Minibinder design against a bacterial DUF86 domain-containing protein

The binder covers a mostly helical surface of its target, a bacterial DUF86 domain-containing protein. One side of this surface is a helix near the start of the chain, with the loop that follows it, and the other is a helical stretch near the end. Charged and polar side chains dominate, with a few hydrophobic ones among them. All structures and binding outcomes here are computed predictions rather than laboratory measurements.

Target sequence: MLDKERIQERLKTILRERSLLTDFVGISFEEFNNDKNIHEYYGTLHHLQIALQAVLDISQHITSQLLLGRYKKNREVFPLLAKKKIITKEISNKMEKAIGARNIFVHQYEDVDPKEIYNIIQNNLSDFDEFVSQIDKFLQRSS

Starting binder, 63 residues: SRAARRANREKVDRLIELRSDPGDHTAELDAIERSLERLVREQGIEPQNIKLFKVVLDSARSR

Structure prediction before any mutation:
């Protein structure tokens, strides 16, 4: 049985953390990667990590409660959701890639390429918004 | 600008809170939508941030 309140809390978390990154959209890479801004840079990693964990938590919960299948790696949950049309294949592919990258954020943050983080912020934040939209629509049609 | 980003932030934060709040928020949601449309027109907002506004607004209206 789906815990819709837990899912809604996680959707709120995704939106909150993603919204904290809006200030970095549209700035230059030189400004983003400036040593004087190093604490803000680590803040962006933190916000991305929290948003991605919430995406994963929701996806694992749905997969488990609806018995959508088994998987070995966490990122493999997204194709199961896409097979059941809970999310699109496009969002599934994007979230698989993002969760693969998250492991570096958690354990090897010094090895993270700031250019990759900058590109995510400039080009991929809307993937979170679309994931939220797709989960919202799924919950509405499951009522 | 920094002031524009702060104003946008405050409106997004309010939308996120209204999304979680029970009750009829139609009038406040409509007012926030008009305010964001004005800010987009007058100050420019990056397309990804516009997408955020639209998704949160639609989510708040549908709940």
């Amino acid at each position: 049985m789906l815990d819709k309140e837990r899912i809604q809390e996680r959707l709120k978390t995704i939106l909150r953390e993603r919204s904290l990154l809006t200030d970095f959209v549209g700035i230059s890479f030189e400004e983003f990667n400036n040593d004087k801004n190093i604490h803000e840079y680590y803040g962006t990693l933190h916000h991305l990590q929290i948003a991605l964990q919430a995406v994963l938590d929701i996806s694992q919960h749905i997969t488990s409660q609806l018995l959508l299948g088994r998987y070995k790696k966490n990122r493999e949950v997204f194709p199961l959701l896409a097979k059941k049309k809970i999310i699109t294949k496009e969002i599934s592919n994007k979230m698989e890639k993002a969760i693969g990258a998250r492991n570096i954020f958690v354990h090897q943050y010094e090895d993270v390429d700031p250019k990759e983080i900058y590109n995510i912020i400039q080009n991929n934040l809307s993937d979170f918004d679309e994931f939220v939209s797709q989960i919202d629509k799924f919950l509405q049609r499951s009522s | 600008s920094r002031a524009a980003r702060r104003a946008n932030r405050e409106k997004v934060d309010r939308l996120i809170e209204l999304r979680s709040d029970p009750g009829d928020h139609t009038a406040e949601l409509d007012a926030i939508e008009r305010s964001l449309e004005r800010l987009v027109r007058e100050q420019g907002i990056e397309p990804q941030n516009i997408k955020l506004f639209k998704v949160v607004l639609d989510s708040a209206r549908s709940r």

The binder meets the target mainly through helices 1 and 3. From helix 1, Ile16 lies against target Lys12 and Leu15, and Arg9 and Arg19 form salt bridges with target Asp23 and Asp136, respectively. Helix 3 touches both sides of the surface. In each trial a script edits the template, meaning the best design so far, and the variant is compared with that template.

1. I'd call Glu46Asp a predicted loser for binding the target, by a wide margin. Binder Glu46, in the loop before helix 3, rests against target Val25 and Gly26. Aspartate keeps the charge but is one carbon shorter, so it may not reach that target loop. This is a guess, because the variant cannot be placed reliably on the target. The template is unchanged.

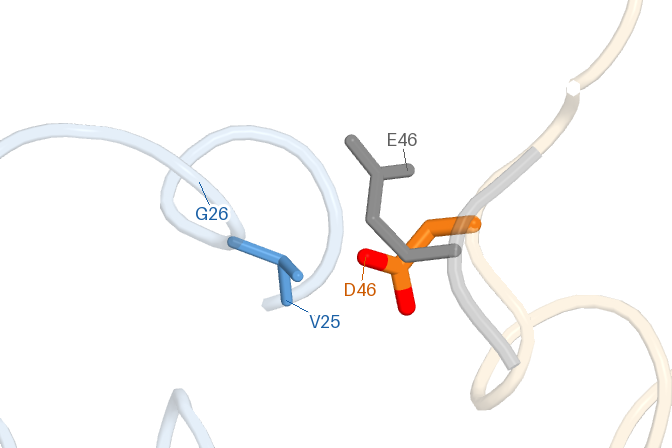
Glu46Asp beside target Val25 and Gly26, with the old side chain in gray, the new one in orange and target residues in blue. These views use one predicted model apiece and draw its polar contacts as dashes; only those that persist from model to model count as bonds in the text.

2. The short version for Glu46Lys with Leu52Phe: likely much worse binding. The first edit reverses the charge in the binder loop. The second puts a bulky ring on helix 3, where leucine fits against target Arg18, Ser19 and Asp129. No dependable complex emerges, and either edit could be responsible. Neither is kept.

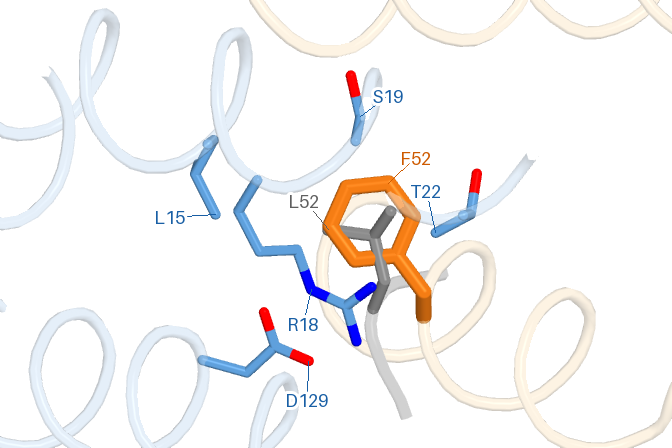
Leu52Phe with target Leu15, Arg18, Ser19, Thr22 and Asp129.

3. The Gln48Phe variant is predicted to bind far less tightly than the template. Binder Gln48, early in helix 3, hydrogen-bonds to the backbone of target Ile121, Gln122, Asn124, Leu125 and Ser126. An amide can both donate and accept such bonds, whereas a phenyl ring has no equivalent groups. That probably explains the loss, although the variant's position on the target is uncertain. Gln48 stays.

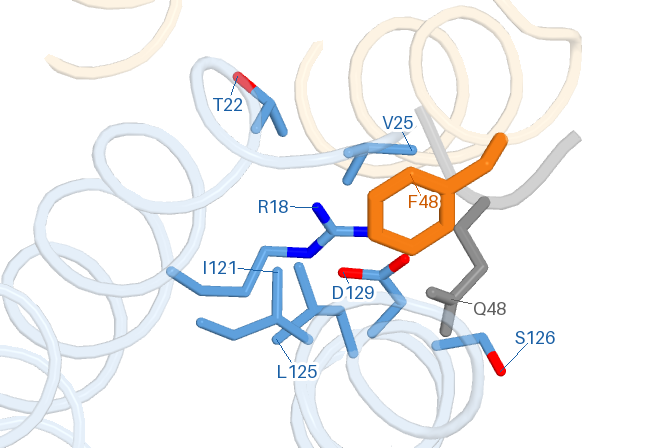
Gln48Phe with target residues including Arg18, Ile121, Leu125 and Ser126.

4. In silico, Arg63His should sharply lower affinity for the target. The binder's last residue, Arg63, lies along target Gln8 and hydrogen-bonds to it, while histidine only grazes target Gln8 and Asp136. Further away, binder Asn49 loses its bond to the backbone of target Thr22 and its contact with target Val25. The cost may therefore be spread across both ends of helix 3. The edit is dropped.

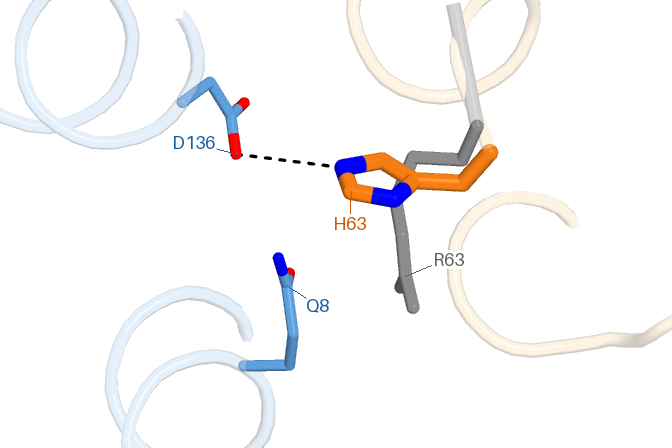
Arg63His with target Gln8 and Asp136.

5. In the modelling, Leu36Phe with Asp58Glu appears to boost binding. Binder position 36 is on helix 2 and position 58 on helix 3, and neither holds a lasting contact with the target before or after. The contacts do not explain the gain. Glutamate generally favors a helix more than aspartate does, but the two edits are not tested apart. Both enter the template.

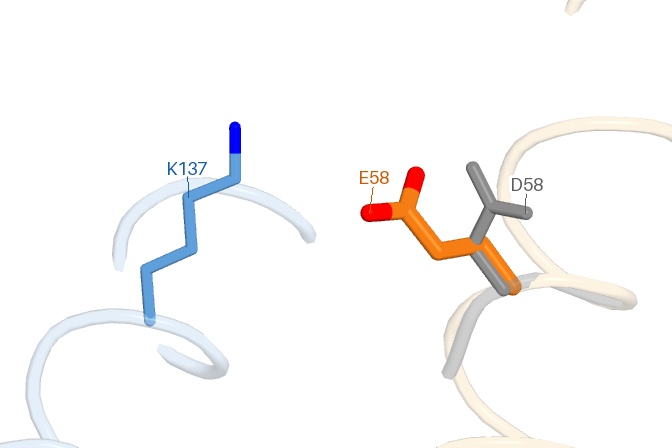
Asp58Glu with target Lys137.

6. I'd expect Arg63Trp to be a loser for binding the target. In this template, binder Arg63 simply rests against target Gln8. Tryptophan keeps that contact, reaches target Leu139 and hydrogen-bonds to target Asp136, so the contacts alone would suggest a gain. Taken with the histidine result, this may mean that the end of the chain suits a flexible, positive side chain better than a ring. Arg63 stays.

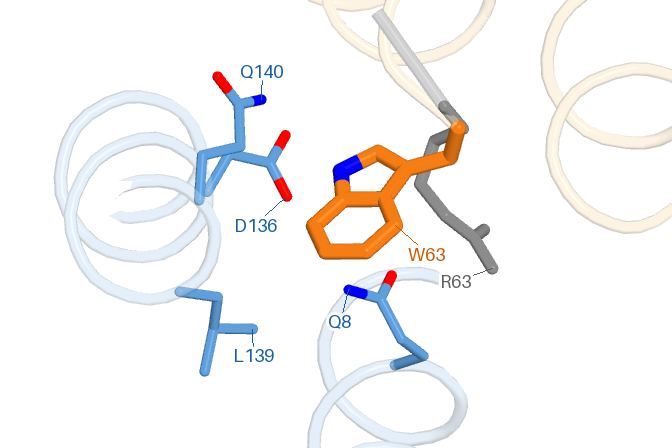
Arg63Trp with target Gln8, Asp136, Leu139 and Gln140.

7. The short version for Lys51Gln with Ser62Thr: better predicted binding. Both sit on binder helix 3. Gln51 still leans on target Ser126 but gives up the lysine's salt bridge to target Glu130. Thr62 adds a methyl group and retains a hydroxyl and the hydrogen bond to target Gln140. No new contact accounts for the improvement, and neither edit can be credited alone, though the salt bridge seems dispensable. Both are carried forward.

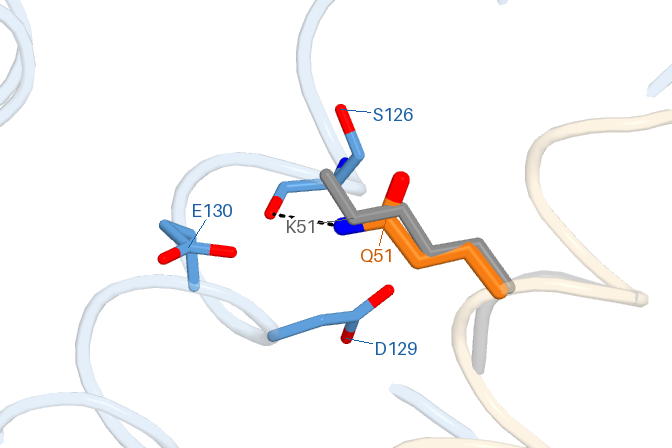
Lys51Gln with target Ser126, Asp129 and Glu130.

8. The modelled complex between the target and the Val55Leu variant is much weaker than that of the template. Binder Val55, midway along helix 3, sits against target Asp129. Leucine is also hydrophobic but projects further, and may crowd a place where the helices come close. There is no trustworthy bound structure to confirm this. The template keeps valine.

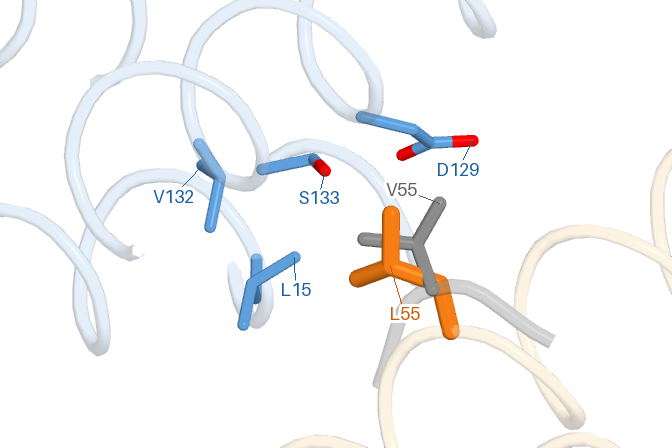
Val55Leu with target Leu15, Asp129, Val132 and Ser133.

9. In silico, Ile16Leu with Leu52Phe should greatly lower affinity. The first edit moves a branch point in the binder side chain facing target Lys12 and Leu15. The second again enlarges the one facing target Arg18, Ser19 and Asp129. As in trial 2, the binder finds no convincing position. Suspicion falls on the shared phenylalanine, but it has a companion edit each time. Both edits are discarded.

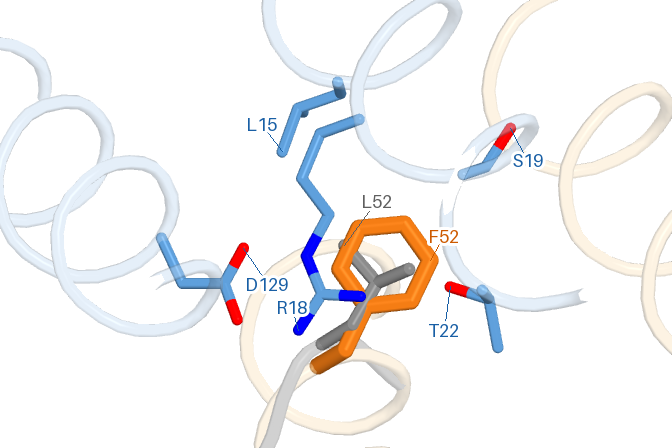
Leu52Phe among target Leu15, Arg18, Ser19, Thr22 and Asp129.

10. By the computation, Arg5Lys with Leu52Val appears to compromise binding severely. In this template, Arg5 on binder helix 1 hydrogen-bonds to the backbone of target Asp23 and Val25, and lysine offers fewer donor groups. Valine may be too short to fill the leucine's place against target Arg18, Ser19 and Asp129. The variant's contacts are too uncertain to separate these ideas, and the template stands.

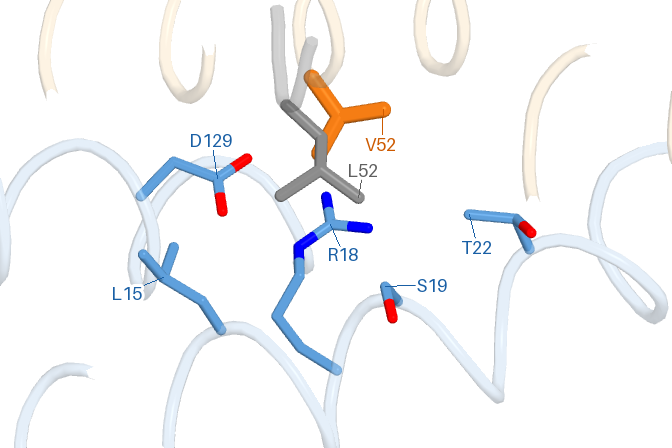
Leu52Val with target Leu15, Arg18, Ser19, Thr22 and Asp129.

11. I'd call Asn8Phe a predicted winner for binding the target. Asn8, on binder helix 1, has no persistent partner on the target, whereas phenylalanine settles against target Thr22. A broad nonpolar ring can cover a threonine's methyl group, which plausibly supplies the gain. The neighboring binder Arg9 loses some close contact with target Ser19 and Asp23 but still forms a salt bridge with the latter. Phe8 joins the template.

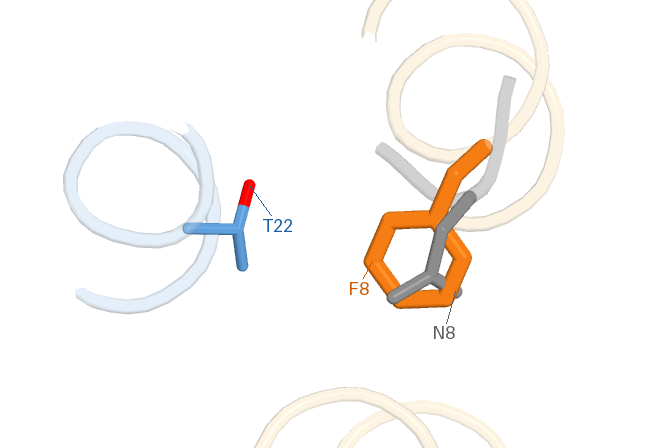
Asn8Phe with target Thr22.

12. The short version for Leu52Ala with Arg63His: far worse binding is expected. Alanine removes most of the binder side chain that meets target Arg18, Ser19 and Asp129, and histidine replaces the arginine bonded to target Gln8. The bound arrangement is left unresolved. Since Arg63His is very costly alone in trial 4, this result says little about the alanine. Neither edit is kept.

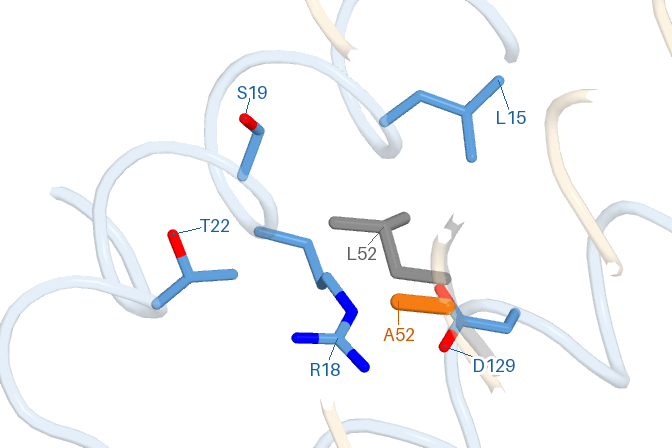
Leu52Ala with target Leu15, Arg18, Ser19, Thr22 and Asp129.

13. The Gln48Arg variant is computed to bind far less tightly than the template. Its backbone still bonds to target Arg18, and the arginine touches target Val25 and hydrogen-bonds to target Gln122. However, the glutamine's whole network with the target backbone between Ile121 and Ser126 is gone. Polarity alone seems insufficient: arginine is longer, and its side chain donates hydrogen bonds without accepting them. Gln48 stays.

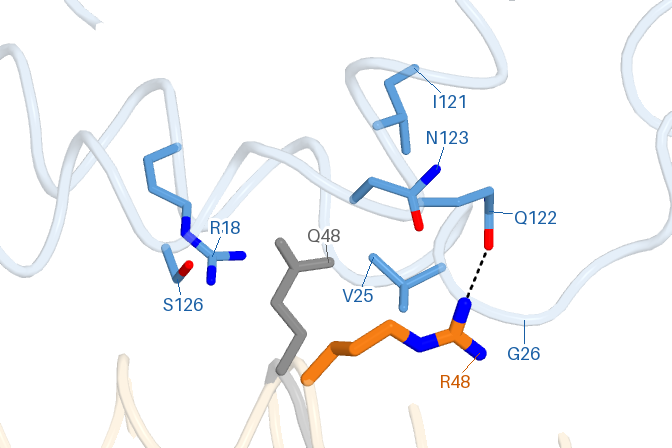
Gln48Arg with target residues including Arg18, Val25, Gln122 and Ser126.

14. In silico, Phe8Ala with Leu52Gln should lower affinity by a large margin. Binder Ala8 no longer reaches target Thr22. Binder Gln52 hydrogen-bonds to that threonine and still meets target Arg18 and Asp129, but loses target Ser19. Binder Arg9 gains contact with target Ser19, Thr22 and Asp23. These additions apparently fail to replace two hydrophobic side chains, though each edit's share is unknown. Both are dropped.

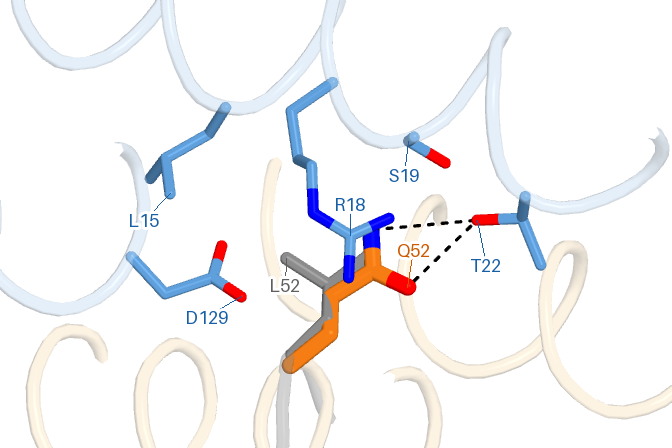
Leu52Gln with target Leu15, Arg18, Ser19, Thr22 and Asp129.

15. As modelled, Ile16Met with Gln48Met appears to compromise binding. Binder Met16 keeps target Lys12 and Leu15 and adds target Arg16. Nearby, binder Ser20 gains a hydrogen bond to target Lys12, and binder Arg19 loses touch with target Leu15. Binder Met48, close to glutamine in size, lies against target Gln122, Asn123 and Leu125 but forms none of the amide's bonds. That loss fits the other results at position 48, although Met16 may contribute. The template is unchanged.

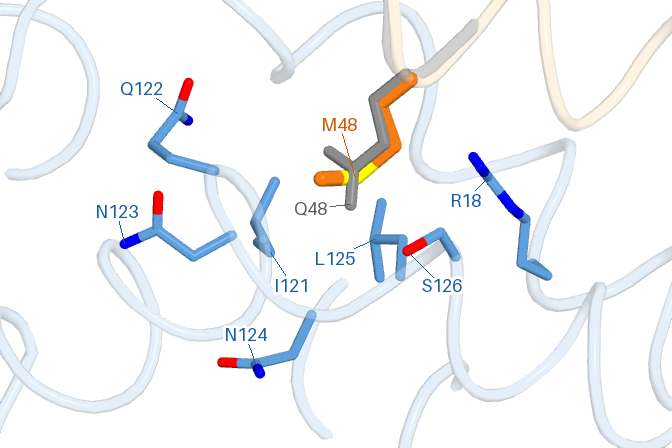
Gln48Met with target Arg18 and the stretch from Ile121 to Ser126.

16. I'd call Leu52Ile a loser for predicted binding. Isoleucine meets the same target residues, Arg18, Ser19 and Asp129, and adds a bond from its own backbone to the last. Binder Arg9 also gains contact with target Leu20 and Asp23, and binder Ile16 with target Arg16. None of this explains a decline. Leucine's shape, branching further from the backbone, may simply fit better or favor the helix more. Leu52 stays.

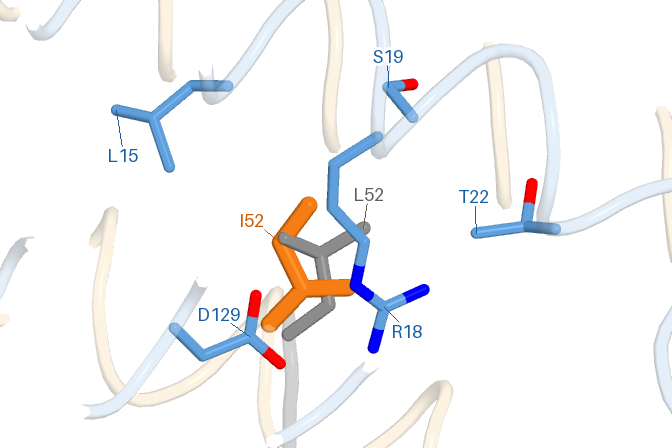
Leu52Ile with target Leu15, Arg18, Ser19, Thr22 and Asp129.

17. The short version for Arg5Lys with Asn49Asp: worse binding is predicted. Binder Arg5 now only skims target Asp23, Val25 and Ile27, while lysine bonds to the backbone of target Thr22 and Val25. On helix 3, Asp49 remains against those two residues but loses the asparagine's bond to the Thr22 backbone, probably because a carboxylate cannot donate. Binder Arg19 also slips off target Leu15. The lost bond is a plausible cause, but it is not isolated. Neither edit is kept.

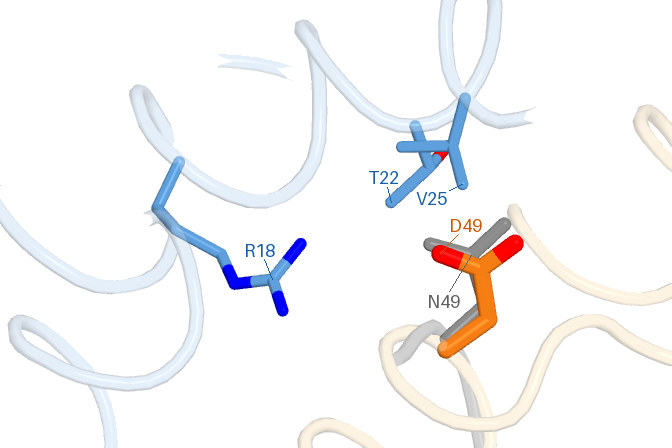
Asn49Asp with target Arg18, Thr22 and Val25.

18. The Arg5Asp variant is predicted to bind about as tightly as the template. A marginal contact gives way to a negative charge close to target Asp23, which would ordinarily repel. Binder Arg19 loses contact with target Leu15, and binder Asn49 with target Val25. Position 5 may be exposed enough for water to screen the like charges. With no clear gain, the template keeps Arg5.

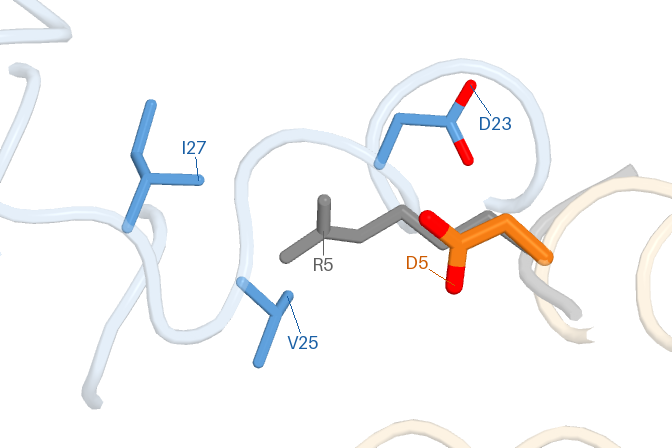
Arg5Asp with target Asp23, Val25 and Ile27.

19. In silico, Arg9Phe should lower affinity for the target steeply. Arg9, on binder helix 1, forms a salt bridge with target Asp23, which an uncharged ring cannot replace. That is the likely cause, although the variant has no well-defined bound position to inspect. The side chain that helps at position 8 thus fares badly one residue along, where the partner is an acid. The edit is dropped.

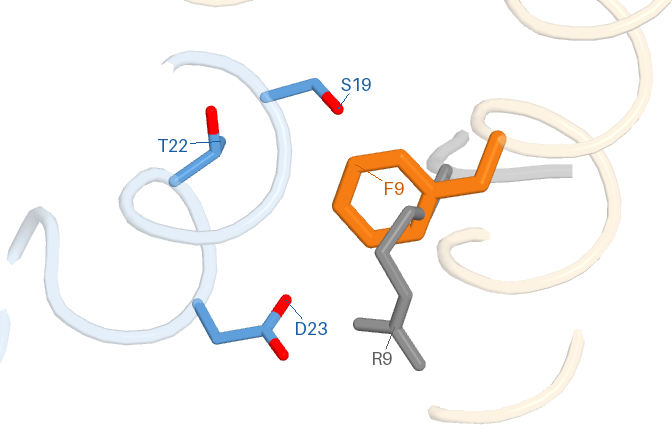
Arg9Phe with target Ser19, Thr22 and Asp23.

The best design overall is the template from trial 11, which carries Asn8Phe, Leu36Phe, Lys51Gln, Asp58Glu and Ser62Thr. It is predicted to bind far better than the starting binder, and its interface is modelled with confidence.

Final binder: SRAARRAFREKVDRLIELRSDPGDHTAELDAIERSFERLVREQGIEPQNIQLFKVVLESARTR

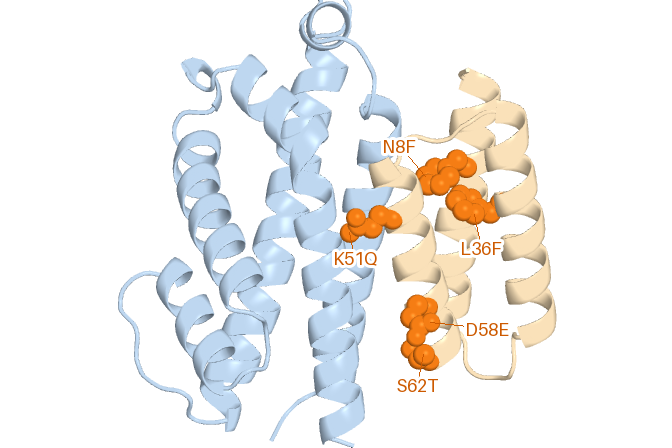
The whole final complex, with the target in pale blue, the binder in pale orange and the side chains that differ from the start as orange spheres.

On binder helix 3, the predictions favor glutamine at 48, where an amide bonds to the target backbone between Ile121 and Ser126. They favor leucine at 52, against target Arg18, Ser19 and Asp129, and compact valine at 55. Every variant that changes Leu52 fares worse, although only isoleucine is tested alone. Binder Asn49, Ser59 and Thr62 supply hydrogen bonds to target Thr22, Asp136 and Gln140, respectively, and binder Val56 covers target Leu15, but their individual worth is untested. Flanking the helix, the preferred residues are glutamate at 46, against target Val25, and arginine at 63, against target Gln8.

On helix 1, the predictions favor an aromatic ring at 8 over target Thr22 and arginine at 9 paired with target Asp23. In the final model, binder Asp13 bonds to target Ser19, binder Ile16 covers target Lys12 and Leu15, and binder Arg19 pairs with target Asp136. Positive charge seems optional at 5 and 51. The changes to avoid are loss of the amide at 48, rings at 9 or 63, and even the mild-looking swaps to aspartate at 46, isoleucine at 52 and leucine at 55. On this surface, extra contacts alone are a poor guide to better predicted binding.